Edits to a minibinder against a bacterial helix-turn-helix protein

The target is a DNA-binding helix-turn-helix protein from bacteria.

Target sequence: MLFAQKIKAARVRSGLLQKQLASALNIDVPMYSRIERGDRQAKKEQVILLSDILNIEREELLSLWIADKINAIIGDDKNIADKALKTIIDNRNGNKDYTHAY

Starting binder sequence: MPPTREEVREKRERFWKSYNGARVDLLIYYLAALREARRLGMSEEVLERIERRYRRRLRSLKALAAVVREEIDRLEARA

Here is the predicted structure of the unmutated complex.
């Protein structure tokens, strides 16, 4: 959703048609439309090309794309999702380990 | 006789959209040429020549766009 909203806004602002982006990505227009609505996830290589076409910072667009993938996996249970995300964040910070109590 | 601020804004928006259209069309052509060259098993040298030609044409397009943008900027300063 965040990714889809970002690329749609950028396309409209650029004056580009969905068919031009579909052609650049070598997919048909209905497939591009699904990606732009958030009904289908783009492949990473498609995201990279879209960032170049739409003049969006590559890391910015990839981070939105990853966030949408994570949301799709985590699902609707907020308590379980929050616990899972906290576990992931804590693990990524675990290289700091036990030197700090508070 | 000089254009209004609104007329300049409309010229800038129309040009910007036209430029983006041309830029993306050039990219589409380049990507199609690369895809066909790879399908045919052409050498890395041929692929590099296709890329160099695309880069040269893109620079020419940007240079033309810069001329038009500079004139629009001059009109805006007078509006």
């Amino acid at each position: 959703m965040l990714f889809a909203q970002k690329i749609k806004a950028a396309r409209v602002r650029s004056g580009l048609l969905q068919k031009q982006l579909a052609s650049a990505l070598n997919i048909d227009v209905p497939m591009y439309s699904r990606i732009e609505r958030g009904d289908r996830q783009a492949k990473k290589e498609q995201v990279i090309l879209l960032s170049d076409i739409l003049n969006i910072e590559r890391e910015e667009l990839l981070s939105l794309w990853i966030a949408d993938k994570i949301n799709a996996i985590i699902g609707d249970d907020k308590n379980i999702a929050d616990k899972a995300l906290k576990t992931i964040i804590d693990n990524r910070n675990g290289n700091k380990d036990y030197t700090h109590a508070y | 006789m000089p254009p209004t601020r609104e007329e300049v804004r409309e010229k800038r928006e129309r040009f910007w959209k036209s430029y983006n259209g041309a830029r993306v069309d050039l990219l589409i052509y380049y990507l199609a040429a690369l895809r066909e060259a790879r399908r045919l098993g052409m050498s890395e040298e041929v692929l590099e020549r296709i890329e160099r030609r695309y880069r040269r044409r893109l620079r020419s397009l940007k240079a033309l766009a810069a001329v038009v943008r500079e004139e629009i900027d001059r009109l805006e300063a007078r509006a």

Every structure and binding outcome here is a computed estimate, and none has been measured.

1. Problem: How does the starting binder fare with K17H and G21Q together?

Solution: This mutant is far less likely to bind, by the model. In the starting design, binder Lys17 rests against target Gly15, and binder Gly21 just grazes target Leu16 and Gln20. The mutant has no reliable docked position, so its contacts cannot show which edit is responsible. The starting design remains the running best.

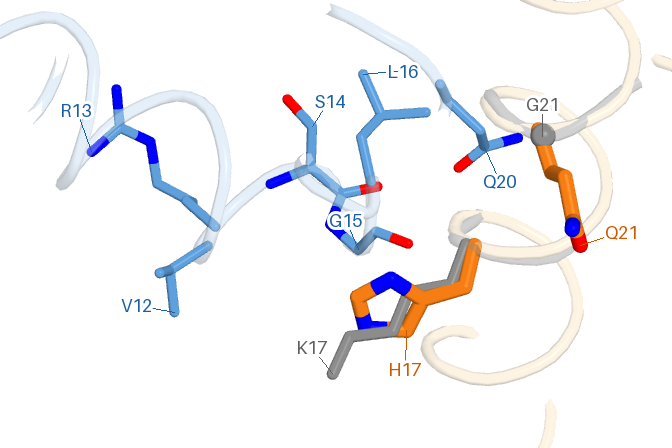
K17H and G21Q overlaid on the earlier pose, with old side chains gray, new ones orange, and target residues, including Gly15, Leu16 and Gln20, blue. Dashes in these pictures mark polar contacts in a single prediction; the text goes by what most predictions agree on, which may be fewer bonds.

2. Problem: What follows from combining M42K, in a binder loop, with R57K, in its second helix?

Solution: The modelled interaction gets much weaker, and both edits are dropped. Neither position holds a contact with the target, before or after, yet binder Asp25 loses its hydrogen bond to target Gln20. The effect is presumably indirect, and the contacts do not reveal its route.

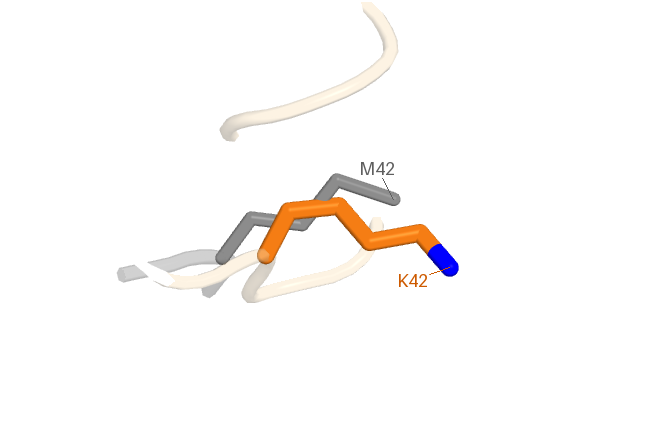
M42K, with no target residue near enough to draw.

3. Problem: Suppose K17H is paired with L58Y. What happens?

Solution: Predicted binding is about the same, so neither edit is kept. Where binder Lys17 lay against target Gly15, His17 touches both Ser14 and Gly15 and hydrogen-bonds to the target backbone at Arg13. Binder position 58, in the second helix, stays off the interface. An extra hydrogen bond evidently does not guarantee a gain.

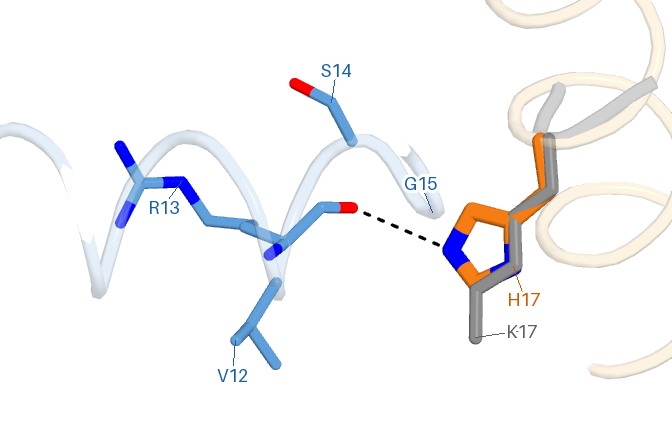
K17H beside target Val12, Arg13, Ser14 and Gly15.

4. Problem: What does the charge reversal E48R do in the binder's second helix?

Solution: It is expected to neither help nor hurt, and the running best stands. Neither the glutamate nor the arginine engages the target, which probably explains the indifference.

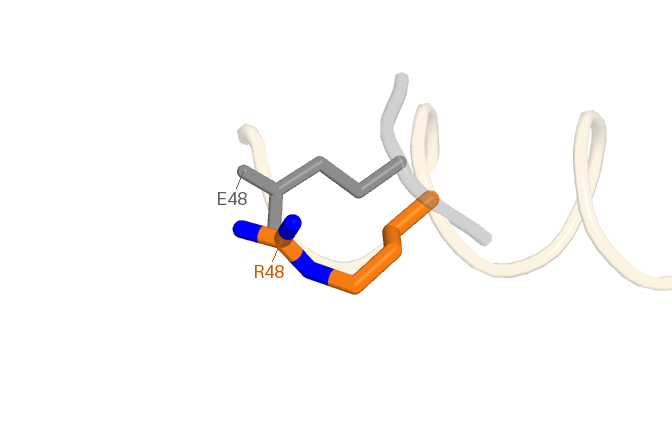
E48R, with no target residue in range.

5. Problem: How do the neighboring first-helix edits R23W and V24I affect the binder?

Solution: Together they are expected to reduce affinity sharply, and are discarded. Binder Arg23 donates a hydrogen bond to the backbone of target Ile53, while binder Val24 sits against target Leu16. The model cannot place the mutant with confidence. Tryptophan lacks arginine's flexible reach, and isoleucine may crowd a spot that fits valine, but either edit could be the cause.

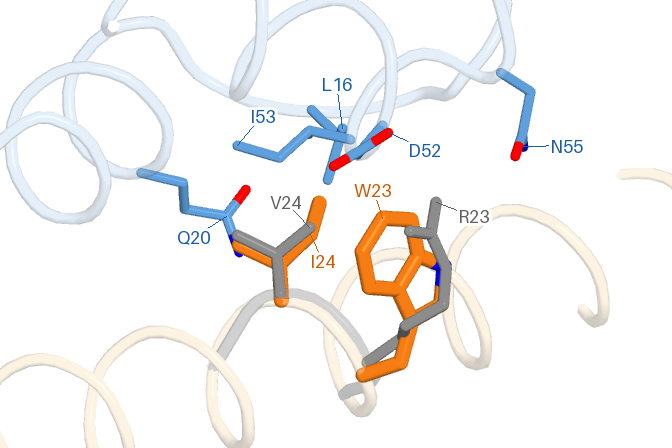
R23W and V24I overlaid on the earlier pose, near target Leu16, Gln20, Asp52 and Ile53.

6. Problem: What is the effect of R55E, in the binder's second helix?

Solution: The modelled interaction is essentially unchanged, and the edit is not kept. Swapping a positive charge for a negative one seems to matter little here, where neither residue has a lasting target contact.

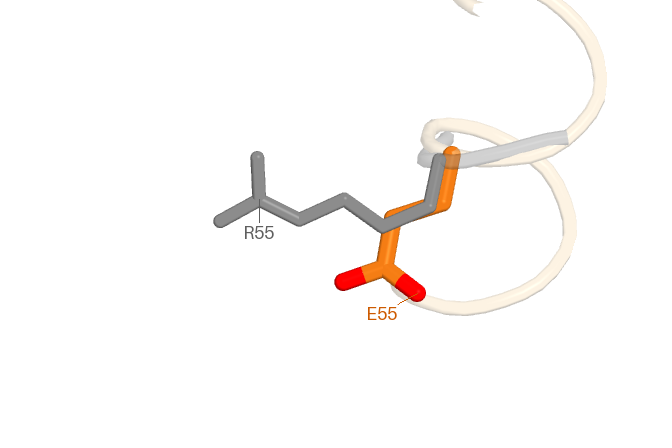
R55E, with no target residue close enough to show.

7. Problem: What happens when G21Q is combined with L58Y?

Solution: The mutant is a better predicted binder and becomes the running best, carrying both edits. Binder Gly21 only brushed target Leu16 and Gln20. Gln21 hydrogen-bonds to the backbone of target Gly15, and its own backbone bonds to target Gln20. Binder Tyr58 still contacts nothing on the target. The new bonds are a plausible source of the gain, though the edits are not separated. Since mutant 1 also contains Gln21, any benefit appears to depend on the surrounding sequence.

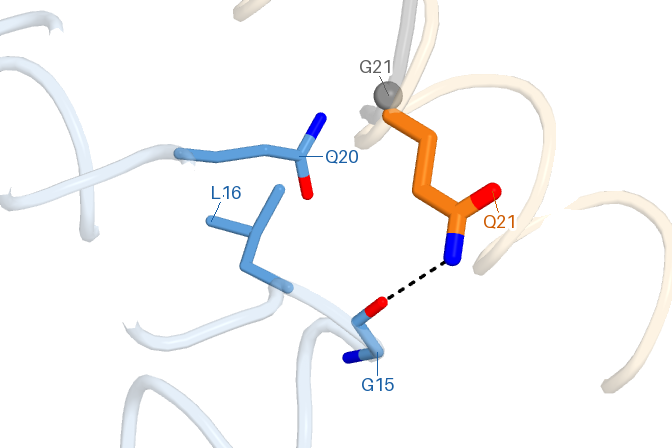
G21Q beside target Gly15, Leu16 and Gln20.

8. Problem: How does the running best respond to D25S and R35T, both in its first helix?

Solution: The pair is expected to hurt badly, and is rejected. Binder Asp25 hydrogen-bonds to target Gln20, whereas the shorter Ser25 hardly reaches it. Binder Arg35 leans on target Asn26, a contact that Thr35 loses. The bond from the backbone of binder Gln21 to target Gln20 also disappears. Both sites may need the longer side chain, but their shares of the loss are unknown.

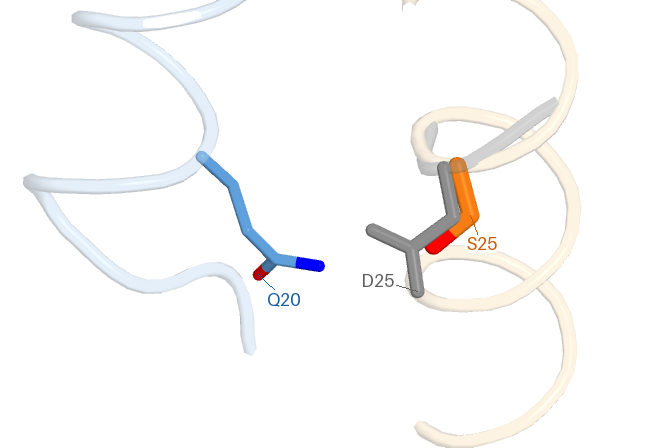
D25S beside target Gln20.

9. Problem: What does Q21R do on its own?

Solution: It is expected to enhance affinity, and joins the running best. Binder Arg21 preserves both of glutamine's hydrogen bonds, to the target's Gly15 backbone and to its Gln20, and adds packing against target Gly15, Leu17 and Gln20. The gain belongs to this one edit, probably because the longer side chain can lie along the target's loop while still donating a hydrogen bond.

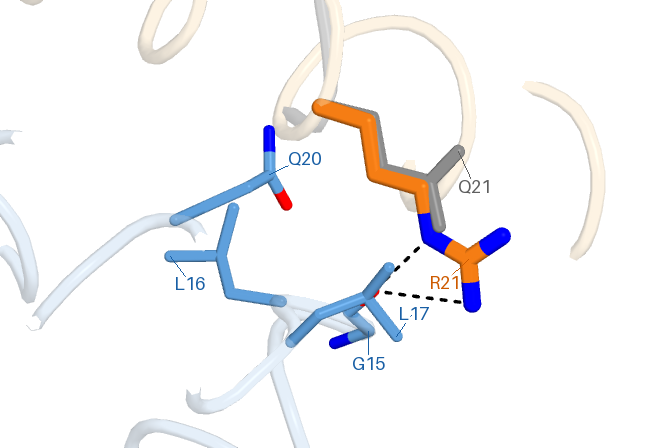
Q21R among target Gly15, Leu16, Leu17 and Gln20.

10. Problem: What comes of P3R, in the loop at the binder's N-terminus?

Solution: The mutant is about as likely to bind as the running best, by the model, and is set aside. Neither the rigid proline nor the charged arginine settles against the target.

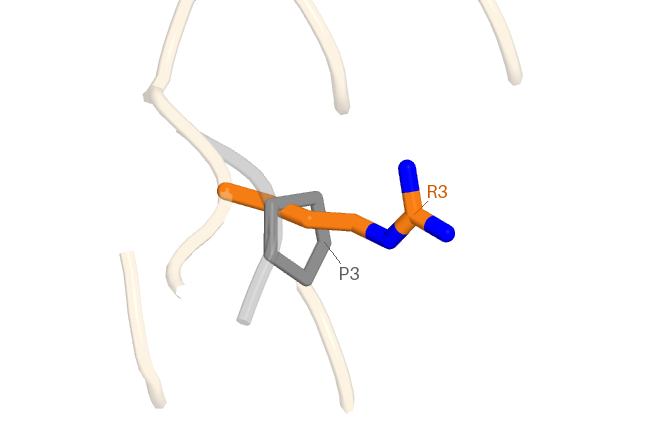
P3R, with no target residue nearby to draw.

11. Problem: How does Y29V, in the binder's first helix, turn out?

Solution: Predicted affinity holds roughly level, so Tyr29 stays. Although this helix carries the interface, position 29 has no persistent target contact with either side chain, and its aromatic ring seems dispensable.

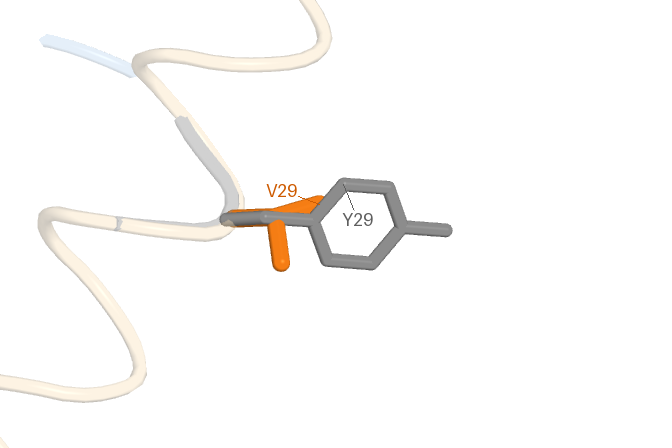
Y29V, with no target residue within drawing distance.

12. Problem: What is the outcome of K17H together with L64K?

Solution: The modelled interaction gets stronger, and both edits enter the running best. Binder Lys17 by now touches target Ser14 and Gly15. His17 retains those contacts and adds a hydrogen bond from its ring to the backbone of target Arg13. Binder position 64, in the second helix, is out of contact as leucine or lysine. The same histidine bond brings no gain in mutant 3, so the improvement may depend on having Arg21 nearby, or on an indirect effect of Lys64.

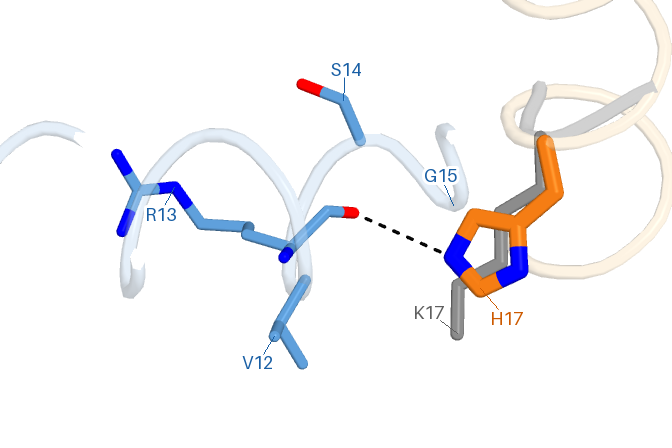
K17H next to target Val12, Arg13, Ser14 and Gly15.

13. Problem: What happens with R21Q and the second-helix edit L47A?

Solution: This is a far poorer predicted binder, and the running best is unchanged. Binder Arg21 has hydrogen bonds with target Gly15 and Gln20 and lies against Leu17, while binder Leu47 has no target contact. No dependable binding arrangement emerges for the mutant. Losing arginine is a likely cause, though L47A could disturb the binder's fold. As in mutant 1, His17 and Gln21 occur together.

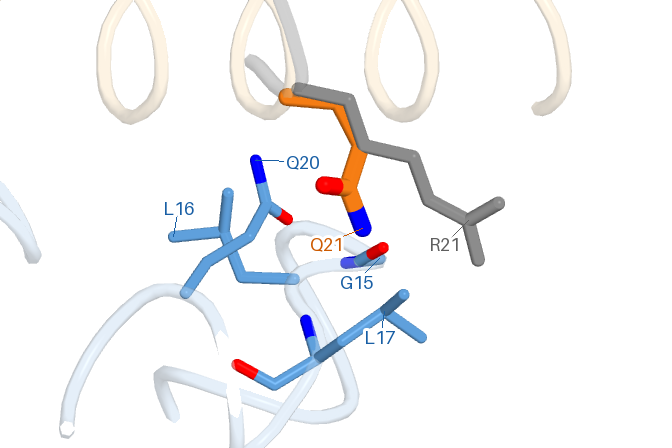
R21Q overlaid on the earlier pose, by target Gly15, Leu16, Leu17 and Gln20.

14. Problem: What does E48R do in the current running best?

Solution: It again leaves expected affinity about where it was, and is not adopted. As in mutant 4, binder position 48 forms no stable contact with the target, whichever charge it bears.

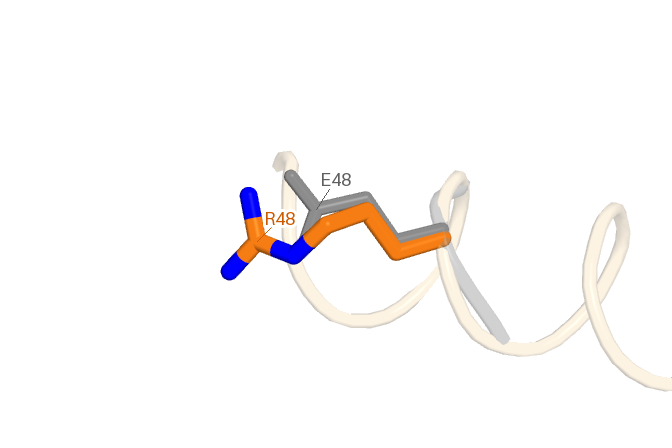
E48R, with no target residue close enough to appear.

15. Problem: What results from L26A, in the binder's first helix?

Solution: The model sees little difference in binding, and Leu26 is retained. Despite sitting between the binder's contact residues Asp25 and Leu27, this position does not engage the target as leucine or alanine, so trimming it removes no contact.

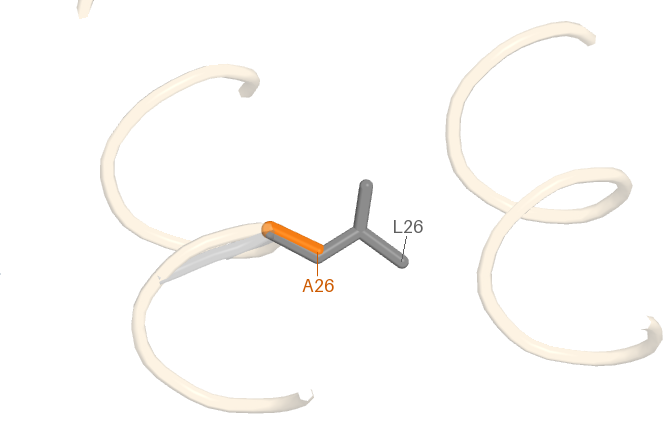
L26A, with no target residue in range to draw.

16. Problem: How do E10A and R21Q, both in the first helix, fare together?

Solution: They are expected to reduce affinity greatly, and neither is carried forward. The binder shifts on the target, and its Gln21 keeps none of the contacts that Arg21 makes with target Gly15, Leu17 and Gln20. Binder position 10 is out of contact in both designs. That points toward R21Q, without excluding a role for E10A.

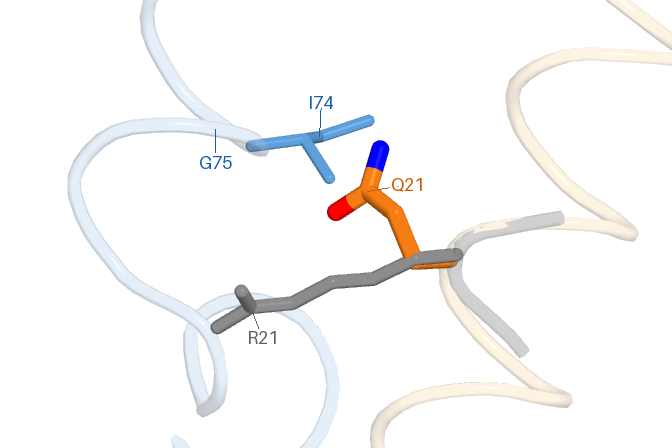
R21Q, with the old binder overlaid on the new pose, near target Ile74 and Gly75.

17. Problem: What is the result of pairing R21Q with the loop edit M42K?

Solution: Binding becomes much less likely, by the model, and the running best stands. Binder Arg21 had engaged target Gly15, Leu17 and Gln20, while binder Met42 had no target contact. The mutant cannot be docked with any certainty. Both edits are suspect, since M42K also appears in mutant 2. Still, every mutant combining His17 with Gln21 is a far poorer predicted binder, suggesting that these residues, a helical turn apart, are a bad match.

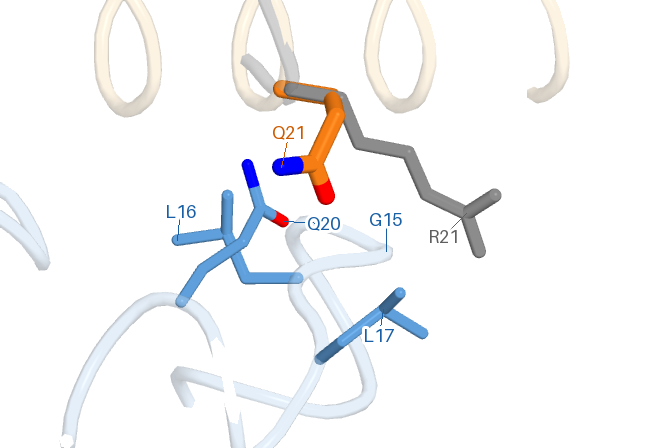
R21Q overlaid on the earlier pose, alongside target Gly15, Leu16, Leu17 and Gln20.

The best design overall is mutant 12, which differs from the start by K17H, G21R, L58Y and L64K. It is a far better predicted binder than the starting design, and its interface is modelled with confidence.

Final binder sequence: MPPTREEVREKRERFWHSYNRARVDLLIYYLAALREARRLGMSEEVLERIERRYRRRYRSLKAKAAVVREEIDRLEARA

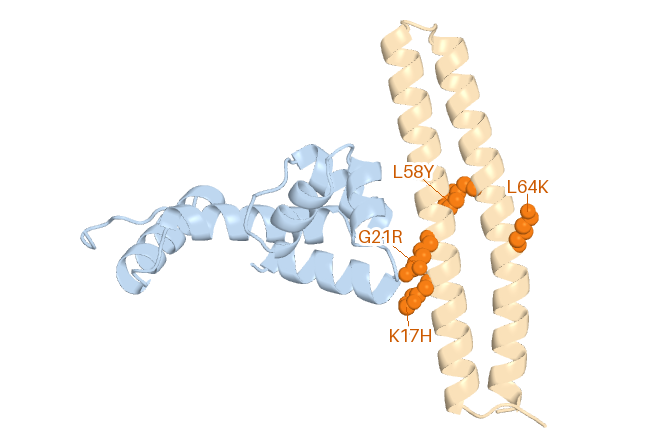
The whole final complex, with the target pale blue, the binder pale orange and side chains that differ from the start as orange spheres.

The predictions favor a binder that presents one helix face to the target, with hydrogen-bond donors aimed at the backbone of target Arg13, Ser14 and Gly15. Binder His17, Asn20 and Arg21 supply these, respectively. The clearest preference is for long, flexible arginine at 21, which also packs against target Leu17 and Gln20. Histidine at 17 is favored only in the design that also has Arg21 and Lys64.

The other contacts are inherited positions, whose individual worth is untested. Binder Asp25 offers an acceptor to target Gln20, Arg23 a donor to the backbone of target Ile53, and Arg35 a long side chain against target Asn26. Aliphatic binder residues fill the space between: Val24 on target Leu16 and Gln20, Leu27 on Ile53, Ile28 on Gln20, Ser23 and Ala24, and Leu31 on Ala24.

The predictions disfavor combining His17 with Gln21, enlarging binder positions 23 and 24 together, and shortening 25 and 35 together. Single edits away from the interface make little predicted difference, but the M42K and R57K pair shows that even residues out of contact can carry a large predicted cost.